The target was a DUF4160 domain-containing protein from Azospirillum. Its binding site was a helical stretch from A60 to E72, which mixes hydrophobic and charged side chains, together with the neighbouring loops.

Target sequence: MPILARIGNARVYIYADDHNPPHFHVVGPDFNLLVRINDLVTLKGSAPPDTTRKVLDWAADNRPLLALRWIEINGEE

Starting binder, an 84-residue minibinder: QSHSEEEERLLESLRRSWRELQERYHQLKARLRRYFDRTASRGLSAERRQKYRQQAKWLEGLFDETMEYKRRKFEALEEELRSQ

Structure prediction before any mutation:
Amino acid sequence: MPILARIGNARVYIYADDHNPPHFHVVGPDFNLLVRINDLVTLKGSAPPDTTRKVLDWAADNRPLLALRWIEINGEE
Amino acid sequence: QSHSEEEERLLESLRRSWRELQERYHQLKARLRRYFDRTASRGLSAERRQKYRQQAKWLEGLFDETMEYKRRKFEALEEELRSQ
Repeated sequence: MPILARIGNARVYIYADDHNPPHFHVVGPDFNLLVRINDLVTLKGSAPPDTTRKVLDWAADNRPLLALRWIEINGEE
Repeated sequence: QSHSEEEERLLESLRRSWRELQERYHQLKARLRRYFDRTASRGLSAERRQKYRQQAKWLEGLFDETMEYKRRKFEALEEELRSQ
């Protein structure tokens, strides 16, 4: 699975997942955070506060990229 | 205090971010077009065509919001700097 971004110790991924609204994962050594793409609301999990802030700042600039990748992976294609 | 130097670095950072977003905008639009072209050529049902249109609208809406968000940040910082 290609990494969409690296932010400190965190890596951003989108997995195939039919059960949640469009979302991405923020994965690090001892954390996993799920964030909804449309409005960047946390769905599940947590990450260190500084990491979360940096990831959400990056995501605010990159929602179109995240959404396109989600569609490419999880759409009817 | 050395606010002028700090403010100039902020402006340069915003200009770079804005240019990078514009470049990515072109790349994302090309990918979006290829995705929709492939999907449309597959003889989709009415239900799938509606899903495709919803996805396209969602993606373009997010793109417009992100471009507007970045533009507002740049304009706000420029205005703040000019008022000094």

Every structure and binding outcome described here was computed, not measured.

The binder met the site with two helices. On the first, L28 lay against target P64, L65 and L68, and R31 paired with target E72. On the second, W58 and L59 made hydrophobic contacts, while E65 and K70 formed salt bridges with target R63 and D61. All changes below were to the binder, each trial building on the current lead, initially the starting design.

In trial 1, predicted binding after Q55F and F63L was much weaker. Binder Q55 had rested against target I71, and F63 had grazed target P64. Phenylalanine might seem a good partner for isoleucine, but the variant could not be placed reliably on the target, so its new contacts were unknown.

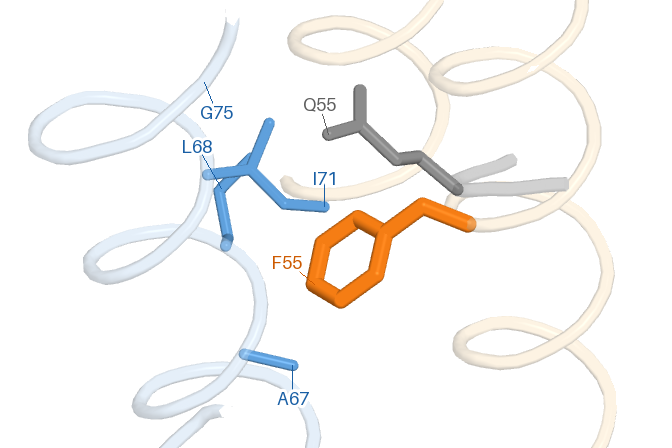
Q55F overlaid on the earlier pose near target A67, L68, I71 and G75, with the old side chain gray, the new one orange and target residues blue. Each close-up shows one of several predicted models, with close polar atoms joined by dashes; some don't hold up in repeat predictions, and the text doesn't count them.

Carrying L59V and K70M, the binder in trial 2 was predicted to be far weaker than the current lead. Valine shortened the side chain that met target P64, and methionine removed the charge that paired with target D61. No dependable complex emerged to show which mattered.

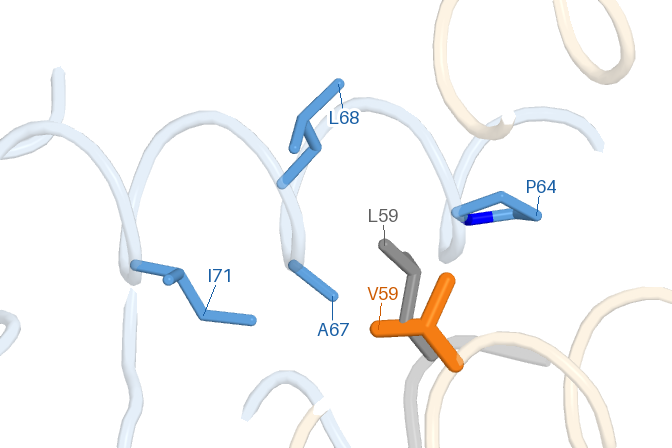
L59V overlaid on the earlier pose, with target P64, A67, L68 and I71.

With W58Y and L59I in trial 3, computed affinity fell sharply, and the binder's placement became uncertain. Binder W58 had spanned target P22, I37, A67 and I71 while hydrogen bonding to N38. Tyrosine's smaller ring may not have covered that patch, and isoleucine also reshaped the side chain facing target P64.

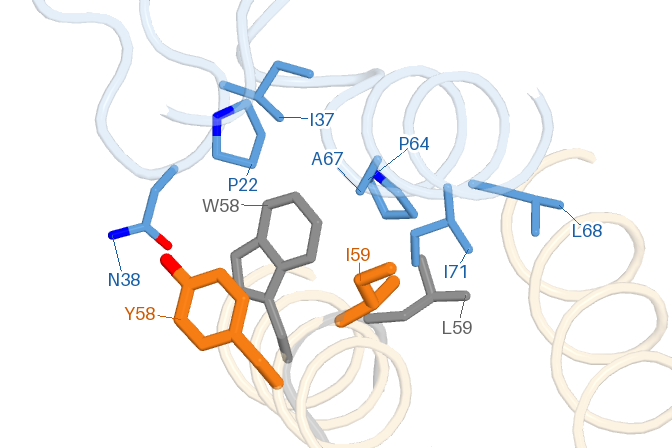
W58Y and L59I overlaid on the earlier pose, with target P22, I37, N38, P64, A67 and I71.

When L62H and K70E were made in trial 4, modelled recognition deteriorated severely, leaving no trustworthy pose. Histidine put a polar ring where leucine had leaned on target R63. Glutamate reversed the charge facing target D61, plausibly turning attraction into repulsion.

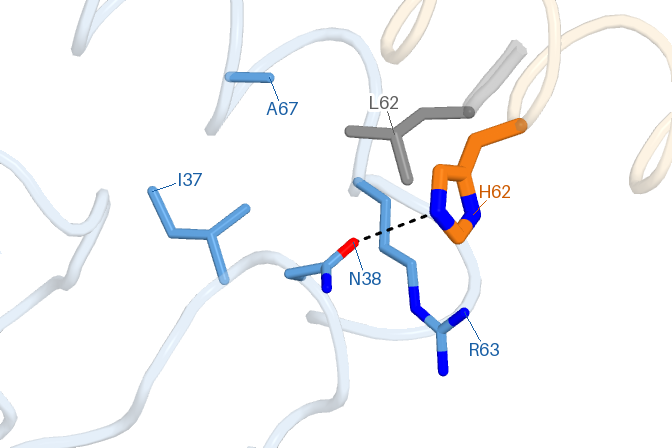
L62H with target I37, N38, R63 and A67.

As a result of L59W and Y69N in trial 5, much predicted affinity was lost. Tryptophan added bulk beside target P64, while asparagine removed the ring that had covered target A60. Crowding or lost coverage could have been responsible, but the model was too uncertain to tell.

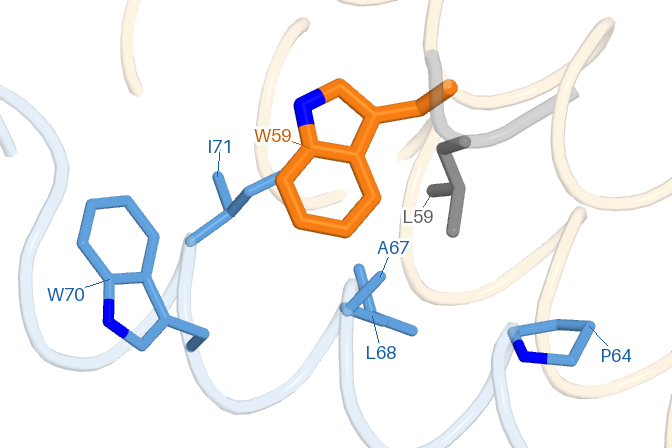
L59W overlaid on the earlier pose, with target P64, A67, L68, W70 and I71.

For Q55V and L59Y in trial 6, the prediction was far looser binding, with no settled position. Valine had less reach toward target I71 than glutamine, and tyrosine brought a rigid ring and a hydroxyl to the nonpolar contact with target P64.

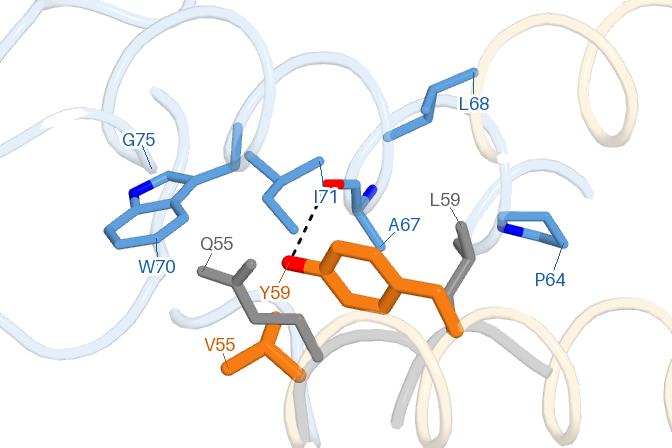
L59Y and Q55V with target P64, A67, L68, I71 and G75.

In trial 7, binding after R31K and L59M was computed to be much weaker, without a reliable pose. Both changes were conservative. Lysine kept the charge that had paired with target E72 but lacked arginine's broad hydrogen-bonding tip, and methionine offered target P64 a more flexible hydrophobic chain. Keeping the chemical class was apparently not enough for at least one of them.

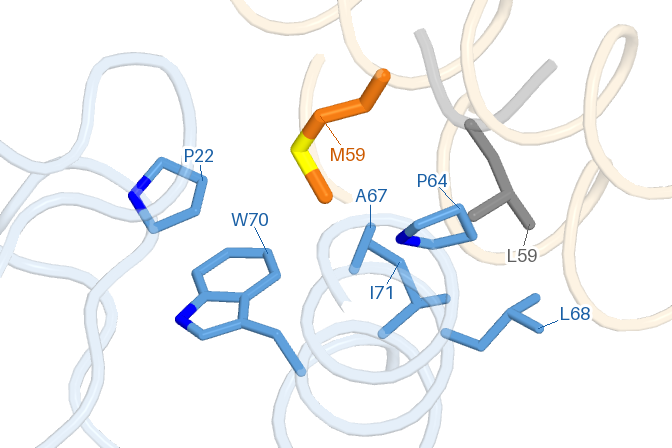
L59M with target P64, A67, L68 and I71.

Carrying Y35I and W58R, the binder in trial 8 was expected to be far weaker and could not be convincingly positioned. Both aromatic residues had touched target I71. Isoleucine shortened one, and arginine introduced a charge into the largely hydrophobic patch beneath the other, probably a poor match.

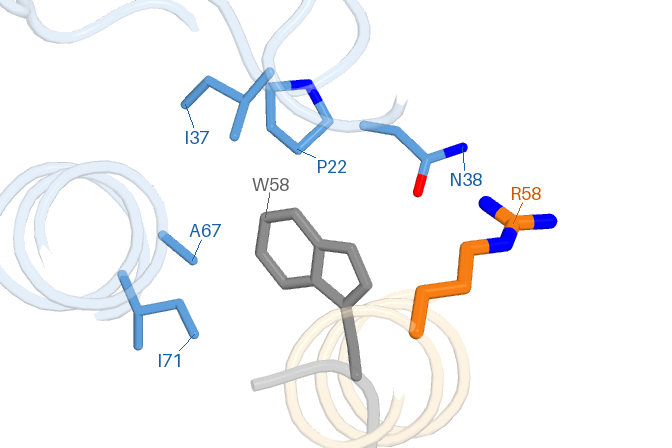
W58R with target P22, I37, N38, A67 and I71.

With L59I and E65R in trial 9, predicted affinity dropped steeply, and the geometry was unresolved. Isoleucine moved the side chain's branch nearer the backbone, opposite target P64. Arginine replaced the acidic partner of target R63, which likely set like charges together.

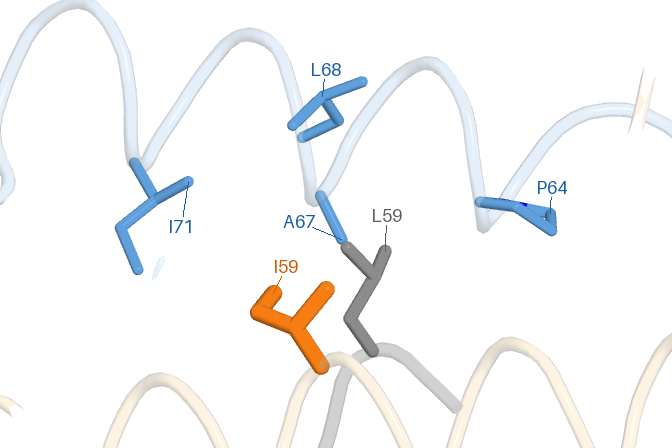
L59I with target P64, A67, L68 and I71.

When R48K and W58F were made in trial 10, computed recognition worsened greatly, with no credible complex. Binder R48 had no steady target contact, making W58F the likelier cause. Phenylalanine is smaller than tryptophan and has no side-chain donor for a hydrogen bond to target N38.

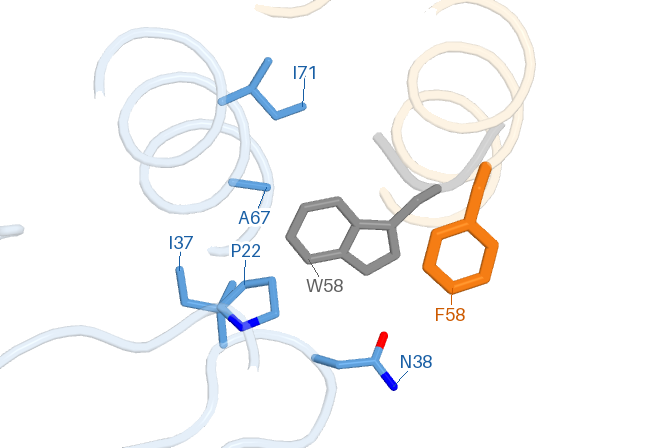
W58F overlaid on the earlier pose, with target P22, I37, N38, A67 and I71.

As a result of L21H and L59Y in trial 11, modelled affinity suffered a large loss, and placement was unreliable. Binder L21 had only brushed target D61. Suspicion therefore fell more on the tyrosine facing target P64, shared with trial 6, though it was never tested alone.

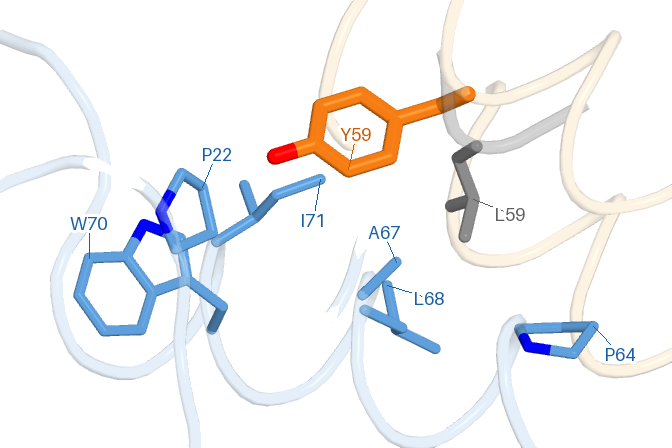
L59Y with target P22, P64, A67, L68, W70 and I71.

For L59A and E65Y in trial 12, the prediction was much looser binding, with no clear pose. Alanine removed most of the side chain contacting target P64, and tyrosine gave up the salt bridge to target R63. Smaller, larger and similarly sized replacements for L59 had all fared badly, suggesting a need for leucine's particular shape, although each came with another change.

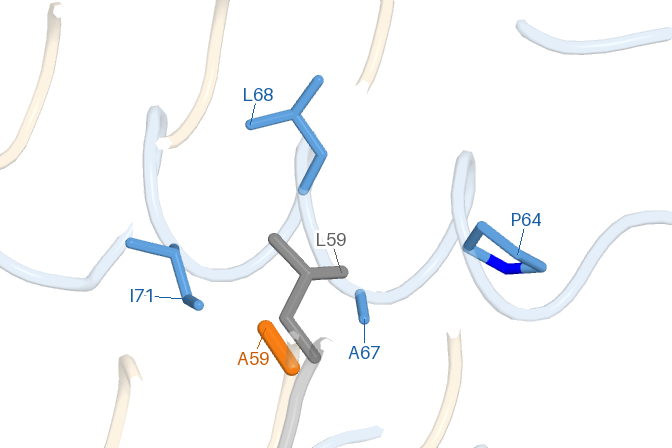
L59A with target P64, A67, L68 and I71.

In trial 13, predicted binding after K51R and E78G was stronger, and this variant became the current lead. Neither original residue had touched the target steadily. The new R51 just reached target E76, while G78 made no steady contact, and binder K70 lost its close fit against target D61. Adding arginine and removing an acid may have suited the target's acidic tail, but the contacts explained little.

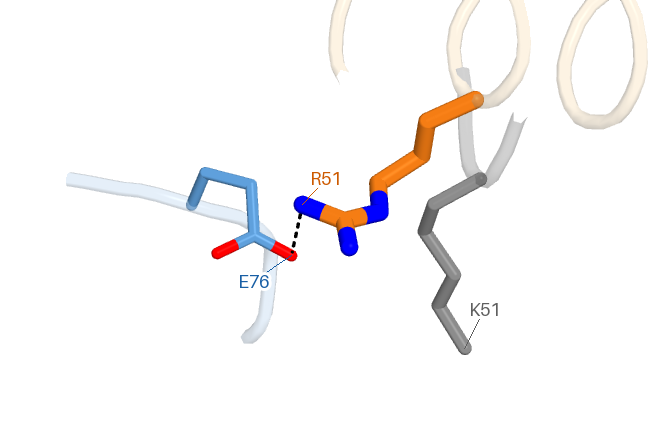
K51R with target E76.

Carrying L32S and D64A, the binder in trial 14 was predicted to be stronger than the current lead, and replaced it. On the first helix, L32 had touched target L68 and I71, whereas serine kept only L68. Binder position 64 had no steady contact before or after. Elsewhere, binder Y25 gained a hydrogen bond to the backbone of target D61, F36 met target I71, and W58 gained contact with target I37. The smaller serine may have let the helices settle differently, though helix-friendly alanine could also have helped.

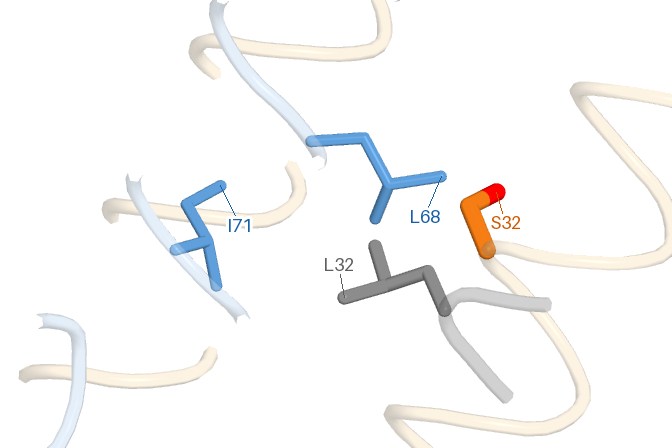
L32S with target L68 and I71.

With A46G and L81I in trial 15, computed affinity rose, and both changes entered the current lead. Position 46 lay in the binder's loop and position 81 near the end of its second helix. Neither touched the target steadily before or after, so contacts did not explain the gain.

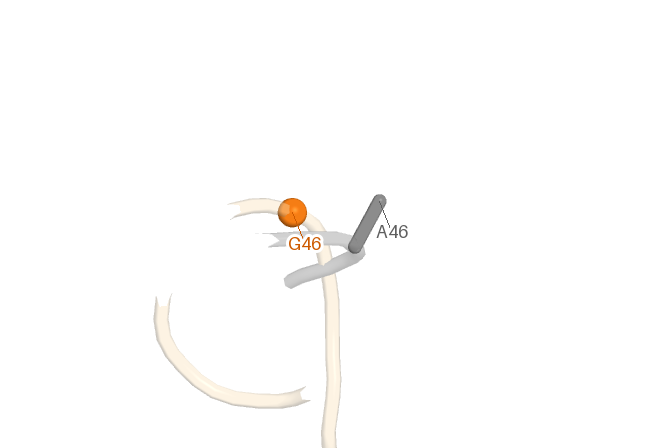
A46G, with no target residue close enough to be drawn.

When F63L and T66H were made in trial 16, modelled recognition deteriorated, and the current lead stayed. Both positions still touched target P64, and H66 retained target D61. Binder L62 gained contact with P64, but L59 lost it, Y69 left target A60, and a salt bridge that R48 had by then formed with target E76 disappeared. The altered side-chain sizes may have shifted the second helix.

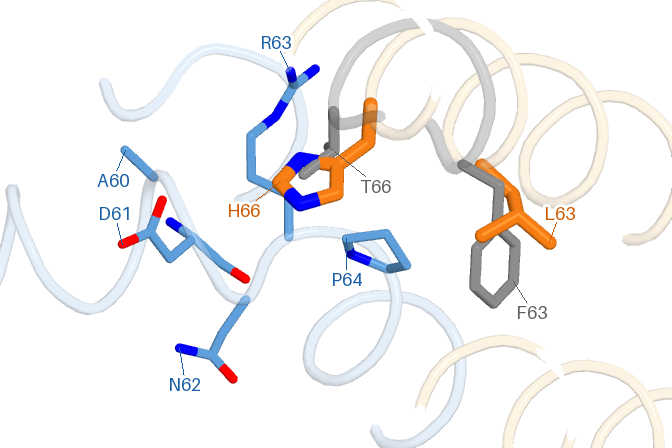
T66H and F63L with target A60, D61, N62, R63 and P64.

As a result of S32F and Y35L in trial 17, predicted affinity was lost, and neither change was kept. Phenylalanine reached target I71 as well as L68, but leucine, while still touching target I71 and E72, could not make tyrosine's hydrogen bond to the I71 backbone. Contacts from binder F36, R48 and W58 to target I71, E76 and N38, respectively, also went. As in trial 14, bulk at position 32 coincided with F36 missing I71, which suggested competition for space.

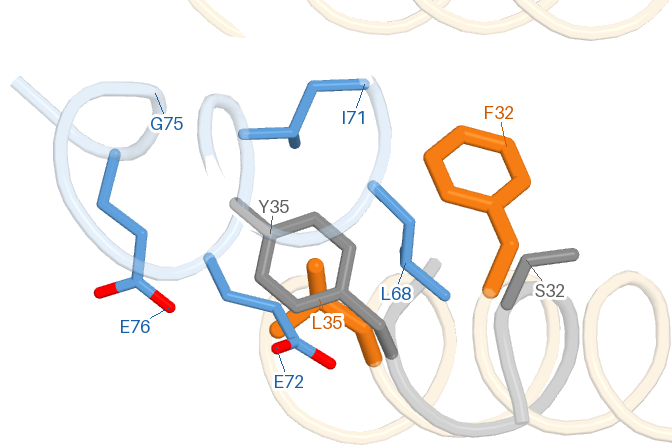
Y35L and S32F with target L68, I71, E72, G75 and E76.

For L62E and K70E in trial 18, the prediction was far looser binding, without a dependable pose. Glutamate at 62 might have paired with target R63, but it sacrificed leucine's hydrophobic contact there. As in trial 4, E70 replaced the salt-bridge partner of target D61 with a like charge.

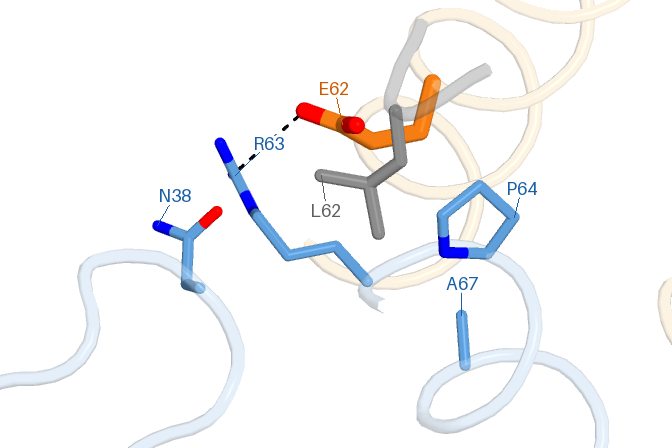
L62E with target N38, R63, P64 and A67.

In trial 19, computed binding after R31G and F63L was weaker. Glycine gave up arginine's contact with target L68 and its salt bridge to E72, and may have loosened the helix. Binder L63 still met target P64. Neither relief from the like charge of target R69 nor new contacts from binder R48 to target E76 and L62 to target P64 appeared to compensate.

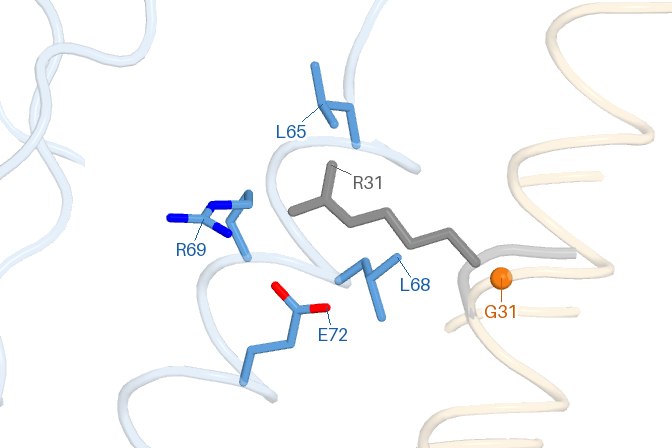
R31G with target L65, L68, R69 and E72.

The best design overall came from trial 15 and carried L32S, A46G, K51R, D64A, E78G and L81I. It was predicted to bind far better than the start, with a confidently modelled interface.

Final sequence: QSHSEEEERLLESLRRSWRELQERYHQLKARSRRYFDRTASRGLSGERRQRYRQQAKWLEGLFAETMEYKRRKFEALGEEIRSQ

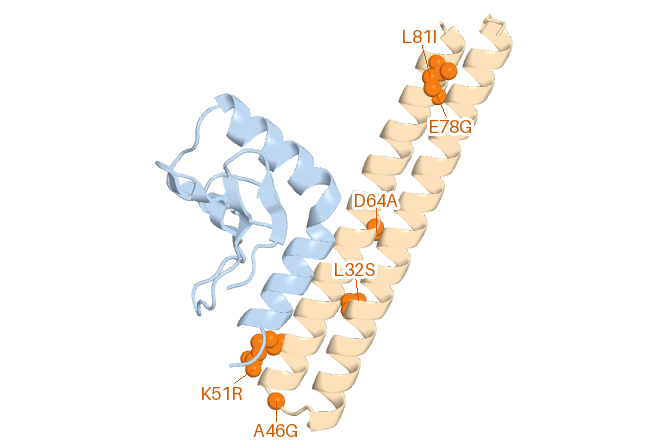
The final complex, with the target pale blue, the binder pale orange and side chains differing from the start as orange spheres.

The predictions favor a binder that covers target P64, L68 and I71 with closely fitted hydrophobic side chains, including L28, L59 and F63. They favor tryptophan at 58, spanning target P22, I37, A67 and I71 and hydrogen bonding to N38, with L62, T66 and Y69 extending the contact toward target A60. A small residue at 32 appears to suit F36, while Y25 and Y35 offer hydrogen bonds to the target backbone.

Around that core, they favor complementary charges: R31 for target E72, E65 for target R63, K70 for target D61, and R42 and R48 for target E76, with R51 bonding to the backbone of target G75. They discourage replacing W58 or L59, removing or reversing those charges, and adding bulk at 32 or 66. Because changes always came in pairs, these preferences remain inferences, but every predicted gain left the central contact residues intact and altered the interface's edge or positions beyond it.